# Antibody substitutions at the surface of CKI1

The target is the histidine kinase CKI1 from Arabidopsis thaliana.

Target sequence: RVLVVDDNFISRKVATGKLKKMGVSEVEQCDSGKEALRLVTEGLTQREEQGSVDKLPFDYIFMDCQMPEMDGYEATREIRKVEKSYGVRTPIIAVSGHDPGSEEARETIQAGMDAFLDKSLNQLANVIREIESK

Starting antibody Fv, with heavy and light chains each numbered sequentially: VH: QVQLVQSGAEVKKPGASVKVSCKASGYTFTDYMMHWVRQAPGQGLEWMGYINPSGGRTKYHQNFKDRVTMTRDTSISTAYMELSRLRSDDTAVYYCAREGYTAVYYVAFDIWGQGTTVTVSS VL: DIVMSQSPSSLSASVGDRVTITCKSSQSVLYSSDNKNYLAWYQQKPGKSPKLLIYWASTRESGVPDRFSGSGSGTDFTLTISSLQPEDFATYYCQQWYDYYTFGQGTKLEIK

Here is the predicted structure of the unmutated complex.
């Protein structure tokens, strides 16, 4: 189960389509960092109430870095705070229009993101394989 | 065979609610977004919103946001659209439509239900 | 919302004629990251649900006859029927799905 977070409708939809092409059967979408935080928080609370505390609401989160109000870095920091209380860590992949050598690449690491992917998504399968290998 | 079969025609009074069902068959219900589109008599097509059946997440067009609720039951592969506080100008044919997906990604609305006529009159 | 404007509102033509219907969007529906136009065409016969004909401006849906073709990019799009058949009597709608979903107002095609 995957969450795609992007305030831009077509970017979010294209990312969803590419994930489905790779065989991801459950792709959820949301349009803000605040909504992403809410979905993760509610998912963890619900699983705790059902006694499934070691299960994640999402196996991966693809987080757009640039969003109004709560950007992807801020959303990731808030998600990490919530996850600490549950002892879990969702793989969060930064999505940006900049290459990994930019200041954004440094900020992804500091925010607690696990990988970086540009908006073309051409490296999507490679990034997932790298995360799953370790 | 892939198809969407909708519930039968409804006649309602102003102020009531209507709930239309749309049963999917021939494909994996949770893999495809489900949309609702209406068409008033002699008028064009108006997009109302969608539901992602896998998580139940919805997005509604602003014109319907306060009155529409879209839900689904994955155990019977059925989507629902409920419109409340009906007015005479809600008289229309209501369609469910699947957003298609192929190796080339999304392909617009490739499968439509047969339509459900809702008549709102005193 | 992106507004979709179709022209003409209606037309009459004879079997065998070449027919064109235009659709103009208030904003570009071309997504630069994949270079695709998020524009579709539907056919709706009286009393029936719409049927998808064309997506991405020019790609024919499976089972759609070769006489239907789509063209255009950005804001200006055309549906062409190269040799009109009696079963093509219908209303035709364009639709964008670049920024949510909006339909054109429709073009009614009548066969003489």
């Amino acid at each position: 189960r995957v969450l795609v977070v992007d305030d831009n409708f077509i970017s979010r939809k294209v990312a969803t389509g590419k994930l489905k092409k790779m065989g991801v059967s459950e792709v959820e979408q949301c349009d803000s960092g605040k909504e992403a935080l809410r979905l993760v928080t509610e998912g963890l609370t619900q699983r705790e109430e059902q006694g499934s505390v070691d299960k994640l609401p999402f196996d991966y989160i693809f987080m757009d870095c640039q969003m109004p109000e709560m950007d992807g870095y801020e959303a990731t920091r808030e998600i990490r705070k919530v996850e600490k209380s549950y002892g879990v860590r969702t793989p969060i992949i930064a999505v940006s229009g900049h290459d990994p050598g930019s200041e954004e690449a440094r900020e992804t690491i500091q925010a607690g993101m696990d990988a970086f992917l540009d908006k073309s998504l051409n490296q999507l399968a490679n990034v997932i394989r790298e995360i799953e290998s370790k | 065979q892939v198809q969407l079969v909708q519930s039968g025609a409804e006649v309602k009074k102003p102020g009531a609610s209507v709930k239309v069902s749309c049963k999917a068959s021939g494909y994996t219900f949770t893999d495809y977004m489900m949309h609702w589109v209406r068409q008033a008599p002699g008028q064009g097509l108006e997009w109302m919103g969608y539901i992602n059946p896998s998580g139940g997440r919805t997005k509604y067009h602003q014109n319907f946001k306060d009155r529409v609720t879209m839900t689904r039951d994955t155990s019977i592969s059925t989507a629902y659209m409920e419109l409340s506080r009906l007015r005479s100008d809600d008289t229309a044919v209501y369609y469910c439509a699947r957003e298609g997906y192929t190796a080339v990604y999304y392909v617009a609305f490739d499968i439509w239900g047969q339509g459900t006529t809702v008549t709102v009159s005193s | 919302d992106i507004v979709m404007s179709q022209s003409p509102s209606s037309l009459s033509a004879s079997v065998g004629d070449r027919v064109t219907i235009t659709c103009k969007s208030s904003q570009s529906v071309l997504y630069s990251s994949d270079n695709k136009n998020y524009l579709a065409w539907y056919q709706q016969k009286p009393g029936k649900s719409p049927k998808l004909l064309i997506y991405w401006a020019s790609t024919r849906e499976s089972g759609v006859p070769d006489r239907f073709s789509g063209s255009g990019s950005g804001t200006d799009f055309t549906l062409t029927i190269s040799s009109l058949q009696p079963e093509d009597f219908a209303t035709y709608y364009c639709q964008q799905w670049y920024d949510y979903y909006t339909f054109g107002q429709g073009t009614k095609l009548e066969i003489k």

All structures and binding outcomes here are computed predictions, not experimental measurements.

## CDR-L1 and CDR-H3

With light Y38I, in CDR-L1, the binder is predicted to hold the target less tightly than the starting design does. An aromatic ring and its hydroxyl give way to a smaller, branched side chain. Neither antibody can be placed reliably on CKI1, so there are no contacts to explain the difference. The starting design remains the best so far.

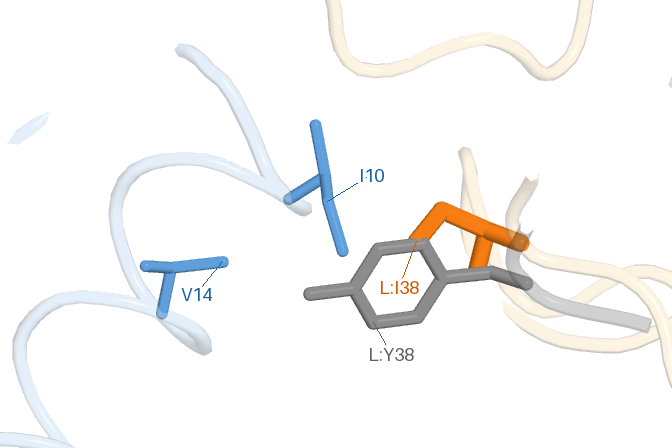
Light Y38I is shown with target I10 and V14, with the old side chain in gray, the new one in orange and target residues in blue. Each close-up shows one of several predicted models, with close polar atoms joined by dashes; some don't hold up in repeat predictions, and the text doesn't count them.

Heavy A103G, in CDR-H3, is expected to improve binding greatly. Where the starting design has no settled position on the target, this mutant has a defined one, although the glycine itself only grazes target G17 and K21. The benefit is therefore probably indirect: glycine takes up less room and allows backbone angles that alanine disfavors, which may help the loop present its other side chains to the target helix. The substitution is carried forward.

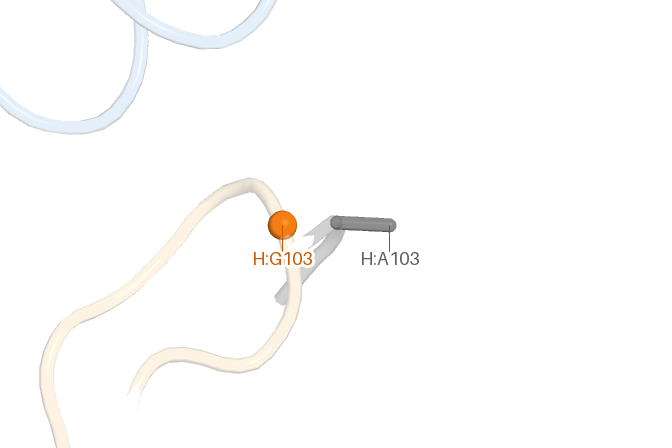
Heavy A103G is shown in close-up, with no target residue near enough to be drawn.

## CDR-H3 and CDR-L3 along the target helix

The CDR-H3 substitution heavy Y106S sharply weakens predicted binding relative to the best design so far. The tyrosine lies against target K13, T16 and G17 and hydrogen bonds to target K20; with serine, the antibody's placement becomes uncertain. A glycine in a helix leaves a shallow patch that a flat ring can cover, and serine is probably too short either to cover it or to reach the lysine. Heavy Y106 stays.

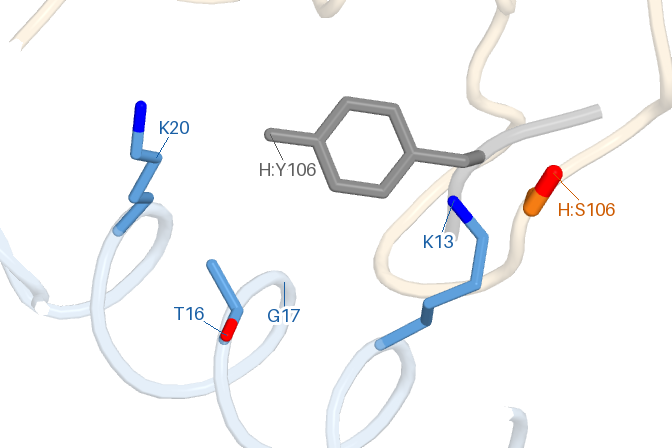
Heavy Y106S is shown with target K13, T16, G17 and K20.

The binder is next changed by light Y100D, in CDR-L3, and what follows is a large loss of predicted binding. The tyrosine rests against target F9 and hydrogen bonds to target R12, whereas the mutant has no dependable binding geometry. Aspartate might seem a natural partner for arginine, but it is short, and placing its charge beside a phenylalanine ring may cost more in lost hydration than it returns. The substitution is dropped.

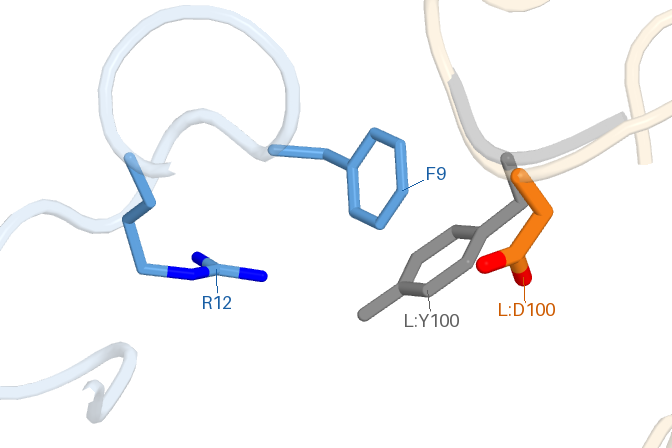
Light Y100D is shown with target F9 and R12.

The computed affinity of the heavy E99R mutant comes out far behind that of the best design so far. This CDR-H3 glutamate forms a salt bridge with target K13, and with arginine in its place the complex is no longer well defined. The likely reason is that reversing the charge turns attraction into repulsion, while also adding bulk next to a lysine-rich helix. The glutamate is retained.

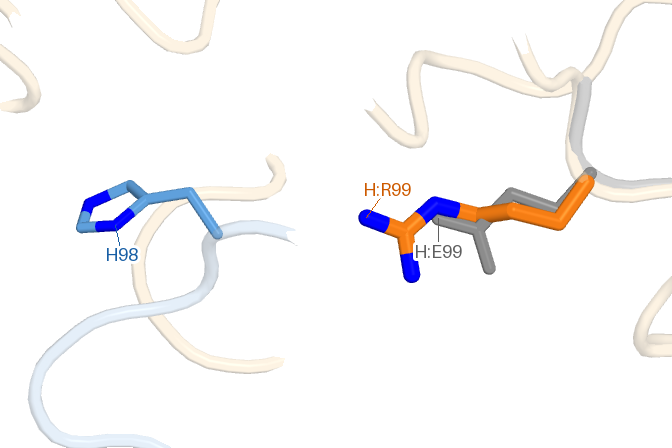
Heavy E99R is shown with target H98, with the old binder laid onto the new pose.

Per the model, binding after light Y98E moves steeply downward from the best design so far. In CDR-L3, the tyrosine ring sits against target I10; the glutamate mutant cannot be placed with any assurance. An isoleucine side chain offers nothing to a carboxylate, so the substitution plausibly trades a hydrophobic contact for a poorly accommodated charge. The design still carries only heavy A103G.

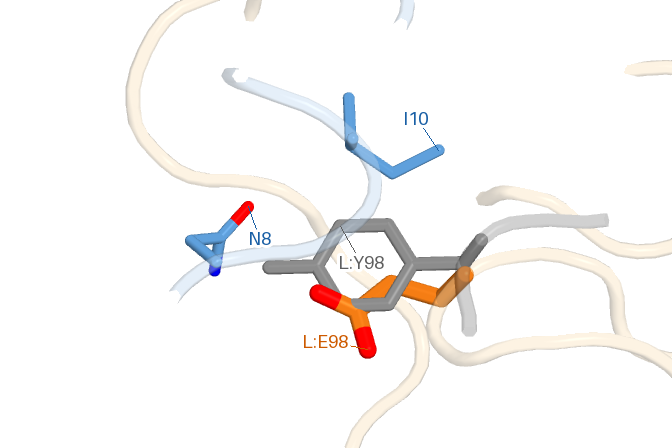
Light Y98E is shown with target N8 and I10.

## The CDR1 loops of both chains

With heavy M33Y, in CDR-H1, the binder is predicted to hold the target much more tightly. Methionine makes only glancing contact with target K13, while tyrosine hydrogen bonds to target Q29, on a strand. Elsewhere, heavy R57 comes close to target R1, a pairing of like charges that should be unfavorable. The new hydrogen bond may contribute, as may a more rigid side chain filling the space, but the contacts alone do not clearly account for so large a gain. Heavy M33Y joins A103G in the best design so far.

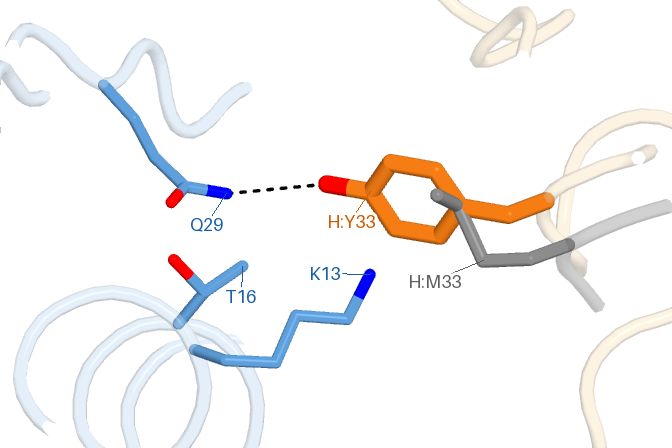
Heavy M33Y is shown with target K13, T16 and Q29.

Light Y31I is expected to weaken binding severely. This CDR-L1 tyrosine covers target I10, S11 and V14 near the beginning of the helix and hydrogen bonds to S11. With isoleucine, no trustworthy arrangement of the complex emerges. Hydrophobic character alone seems insufficient here, since isoleucine supplies neither the broad face of the ring nor its hydroxyl. Light Y31 is kept.

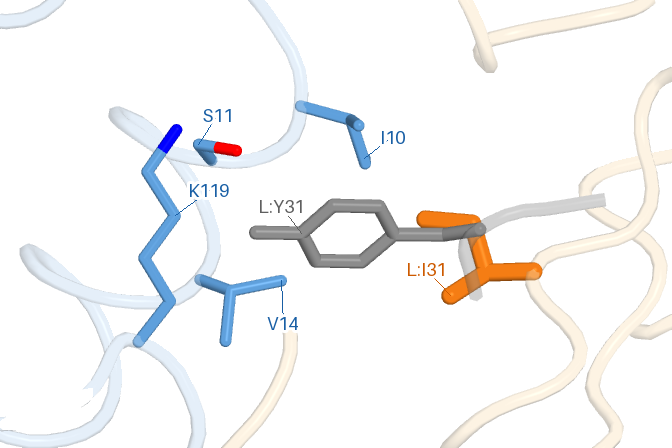
Light Y31I is shown with target I10, S11, V14 and K119.

## CDR-H3 at the far end of the helix

The CDR-H3 substitution heavy V104Q leaves predicted binding about where it is. Glutamine leans on target K18 and K21 just as valine does. Heavy R57 moves away from target R1 and E28, gaining a hydrogen bond to the backbone of target Q29 and a salt bridge with target E35, while heavy Y105 loses its contact with target K18. These shifts bring no net advantage, and valine remains.

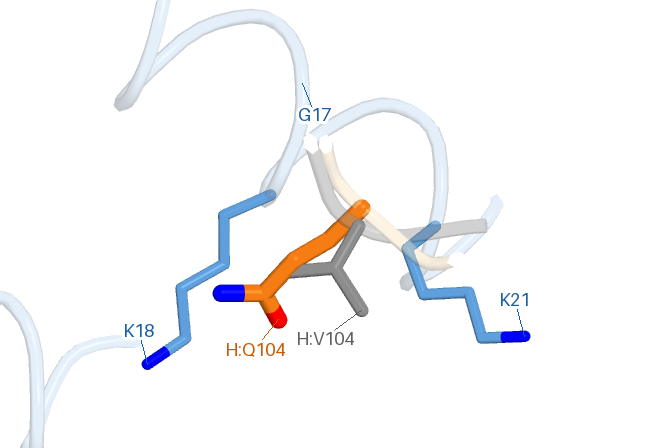
Heavy V104Q is shown with target G17, K18 and K21.

The same position is changed by heavy V104H, with essentially no net effect on modelled binding. Histidine also lies against target K18 and K21. Heavy R57 again leaves target R1 and E28, and heavy Y105 again comes away from target K18. The site appears tolerant of size and shape, and a mostly neutral histidine seems to offer the lysines no more than valine does. The best design so far is unchanged.

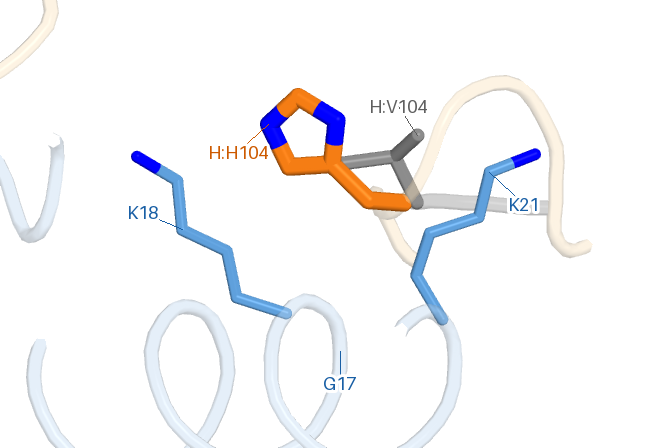
Heavy V104H is shown with target G17, K18 and K21.

The predicted affinity of the heavy V104E mutant, set against the best design so far, comes out ahead. Where valine simply rests against target K18 and K21, glutamate forms salt bridges with both, stays packed against K21 and makes a backbone-to-backbone hydrogen bond with K18. Heavy Y105 also gains a hydrogen bond to target K18. Because glutamine is nearly the same shape and brings no gain, the negative charge is the likeliest cause. Heavy Y33 loses its hydrogen bond to target Q29, which suggests that this bond is dispensable. Heavy V104E is carried forward.

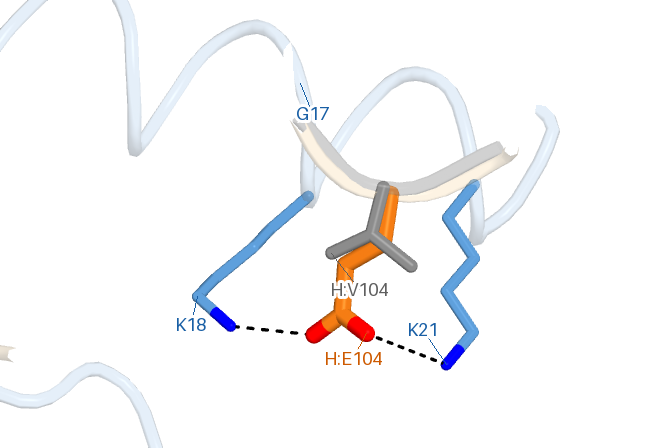
Heavy V104E is shown with target G17, K18 and K21.

## CDR-L3 and the heavy-chain loops

Per the model, binding after light Y100V moves neither up nor down appreciably. Valine only brushes target F9 and lacks the tyrosine's hydrogen bond to target R12. Other residues may compensate: heavy K59 now meets target F9, albeit near the like charge of target R12, and heavy R57 leaves target R1 and hydrogen bonds to the backbone of target Q29. Taken with light Y100D, this suggests that the position tolerates a smaller nonpolar residue better than an acid, although the two mutants are made in different backgrounds. Tyrosine stays.

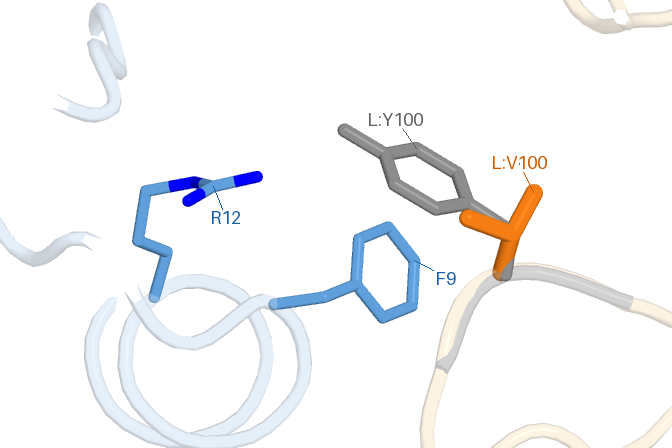
Light Y100V is shown with target F9 and R12.

With heavy G103D, the binder is predicted to hold the target less tightly than the best design so far. Like glycine, aspartate only skims target K21, and it forms no salt bridge. Next door, heavy E104 loses its salt bridge with target K21 and its backbone hydrogen bond with target K18, and heavy Y105 loses its hydrogen bond to that same K18. Hydrogen bonds gained from heavy Y33 to target Q29, and from heavy N52 and S54 to the target backbone at V27 and S25 respectively, apparently do not make up the difference. Since alanine also fares worse than glycine, a side chain here probably disturbs how the loop sits. Glycine is retained.

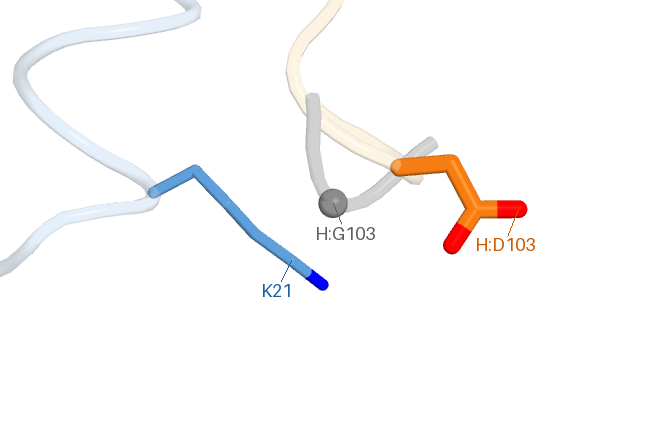
Heavy G103D is shown with target K21.

Heavy Y33D is expected to leave binding much as it is. In the best design so far, the tyrosine is only in loose contact with target K13, T16 and Q29, whereas aspartate forms a salt bridge with K13. Heavy Y106 gains a hydrogen bond to target K20, but heavy Y101 stops packing against that lysine. Heavy R57 gives up its salt bridge with target E28, leaves target R1 and hydrogen bonds to the backbone of target V27. Gains and losses seem to cancel, and the substitution is not adopted.

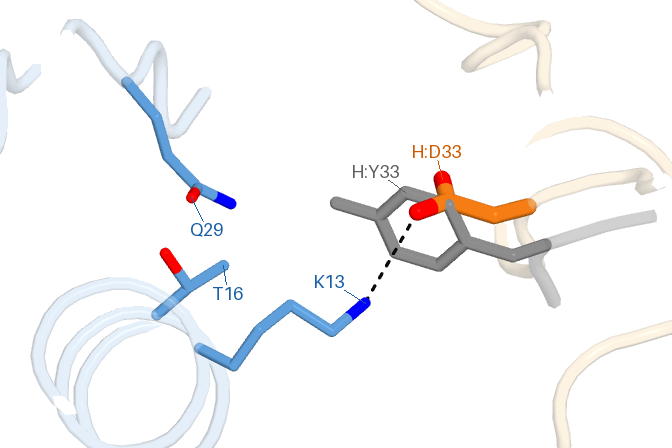
Heavy Y33D is shown with target K13, T16 and Q29.

## The whole interface

The best design overall carries heavy M33Y, A103G and V104E. It is predicted to bind far better than the starting design, with a well-defined interface.

Final sequence: VH: QVQLVQSGAEVKKPGASVKVSCKASGYTFTDYYMHWVRQAPGQGLEWMGYINPSGGRTKYHQNFKDRVTMTRDTSISTAYMELSRLRSDDTAVYYCAREGYTGEYYVAFDIWGQGTTVTVSS VL: DIVMSQSPSSLSASVGDRVTITCKSSQSVLYSSDNKNYLAWYQQKPGKSPKLLIYWASTRESGVPDRFSGSGSGTDFTLTISSLQPEDFATYYCQQWYDYYTFGQGTKLEIK

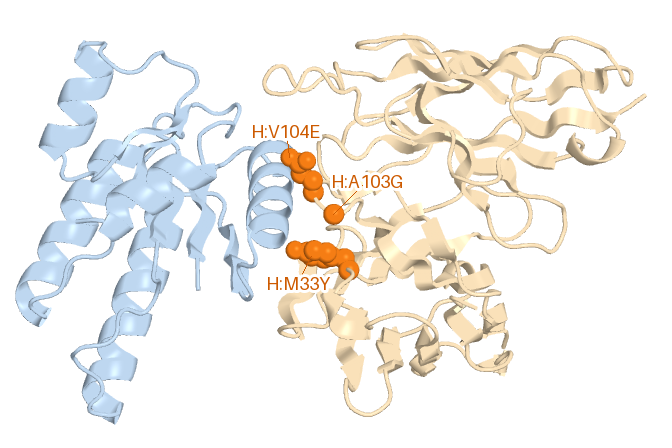
The final complex is shown with the target in pale blue, the binder in pale orange and the side chains that differ from the start as orange spheres.

The predictions favor a binder that follows the chemistry of the target helix from F9 to K21. At the hydrophobic beginning, light Y31, Y38 and Y98 gather around target I10, and light Y100 and Y101 meet target F9. Farther along, heavy Y101 and Y106 lie over target G17. Tyrosine is favored over the replacements tried at light 31, 38 and 98 and heavy 106, while light 100 also accepts valine.

For the target's lysines, the predictions favor well-placed acids: heavy E99 against K13, and heavy E104 against K18 and K21, with glycine beside it at heavy 103. At heavy 33, tyrosine is preferred to methionine, and aspartate does about as well as tyrosine. They disfavor arginine at heavy 99, acids at light 98 and 100 next to the hydrophobic patch, and alanine or aspartate at heavy 103. Even on this basic surface, a negative charge appears useful only where it can reach a partner without unsettling its neighbors.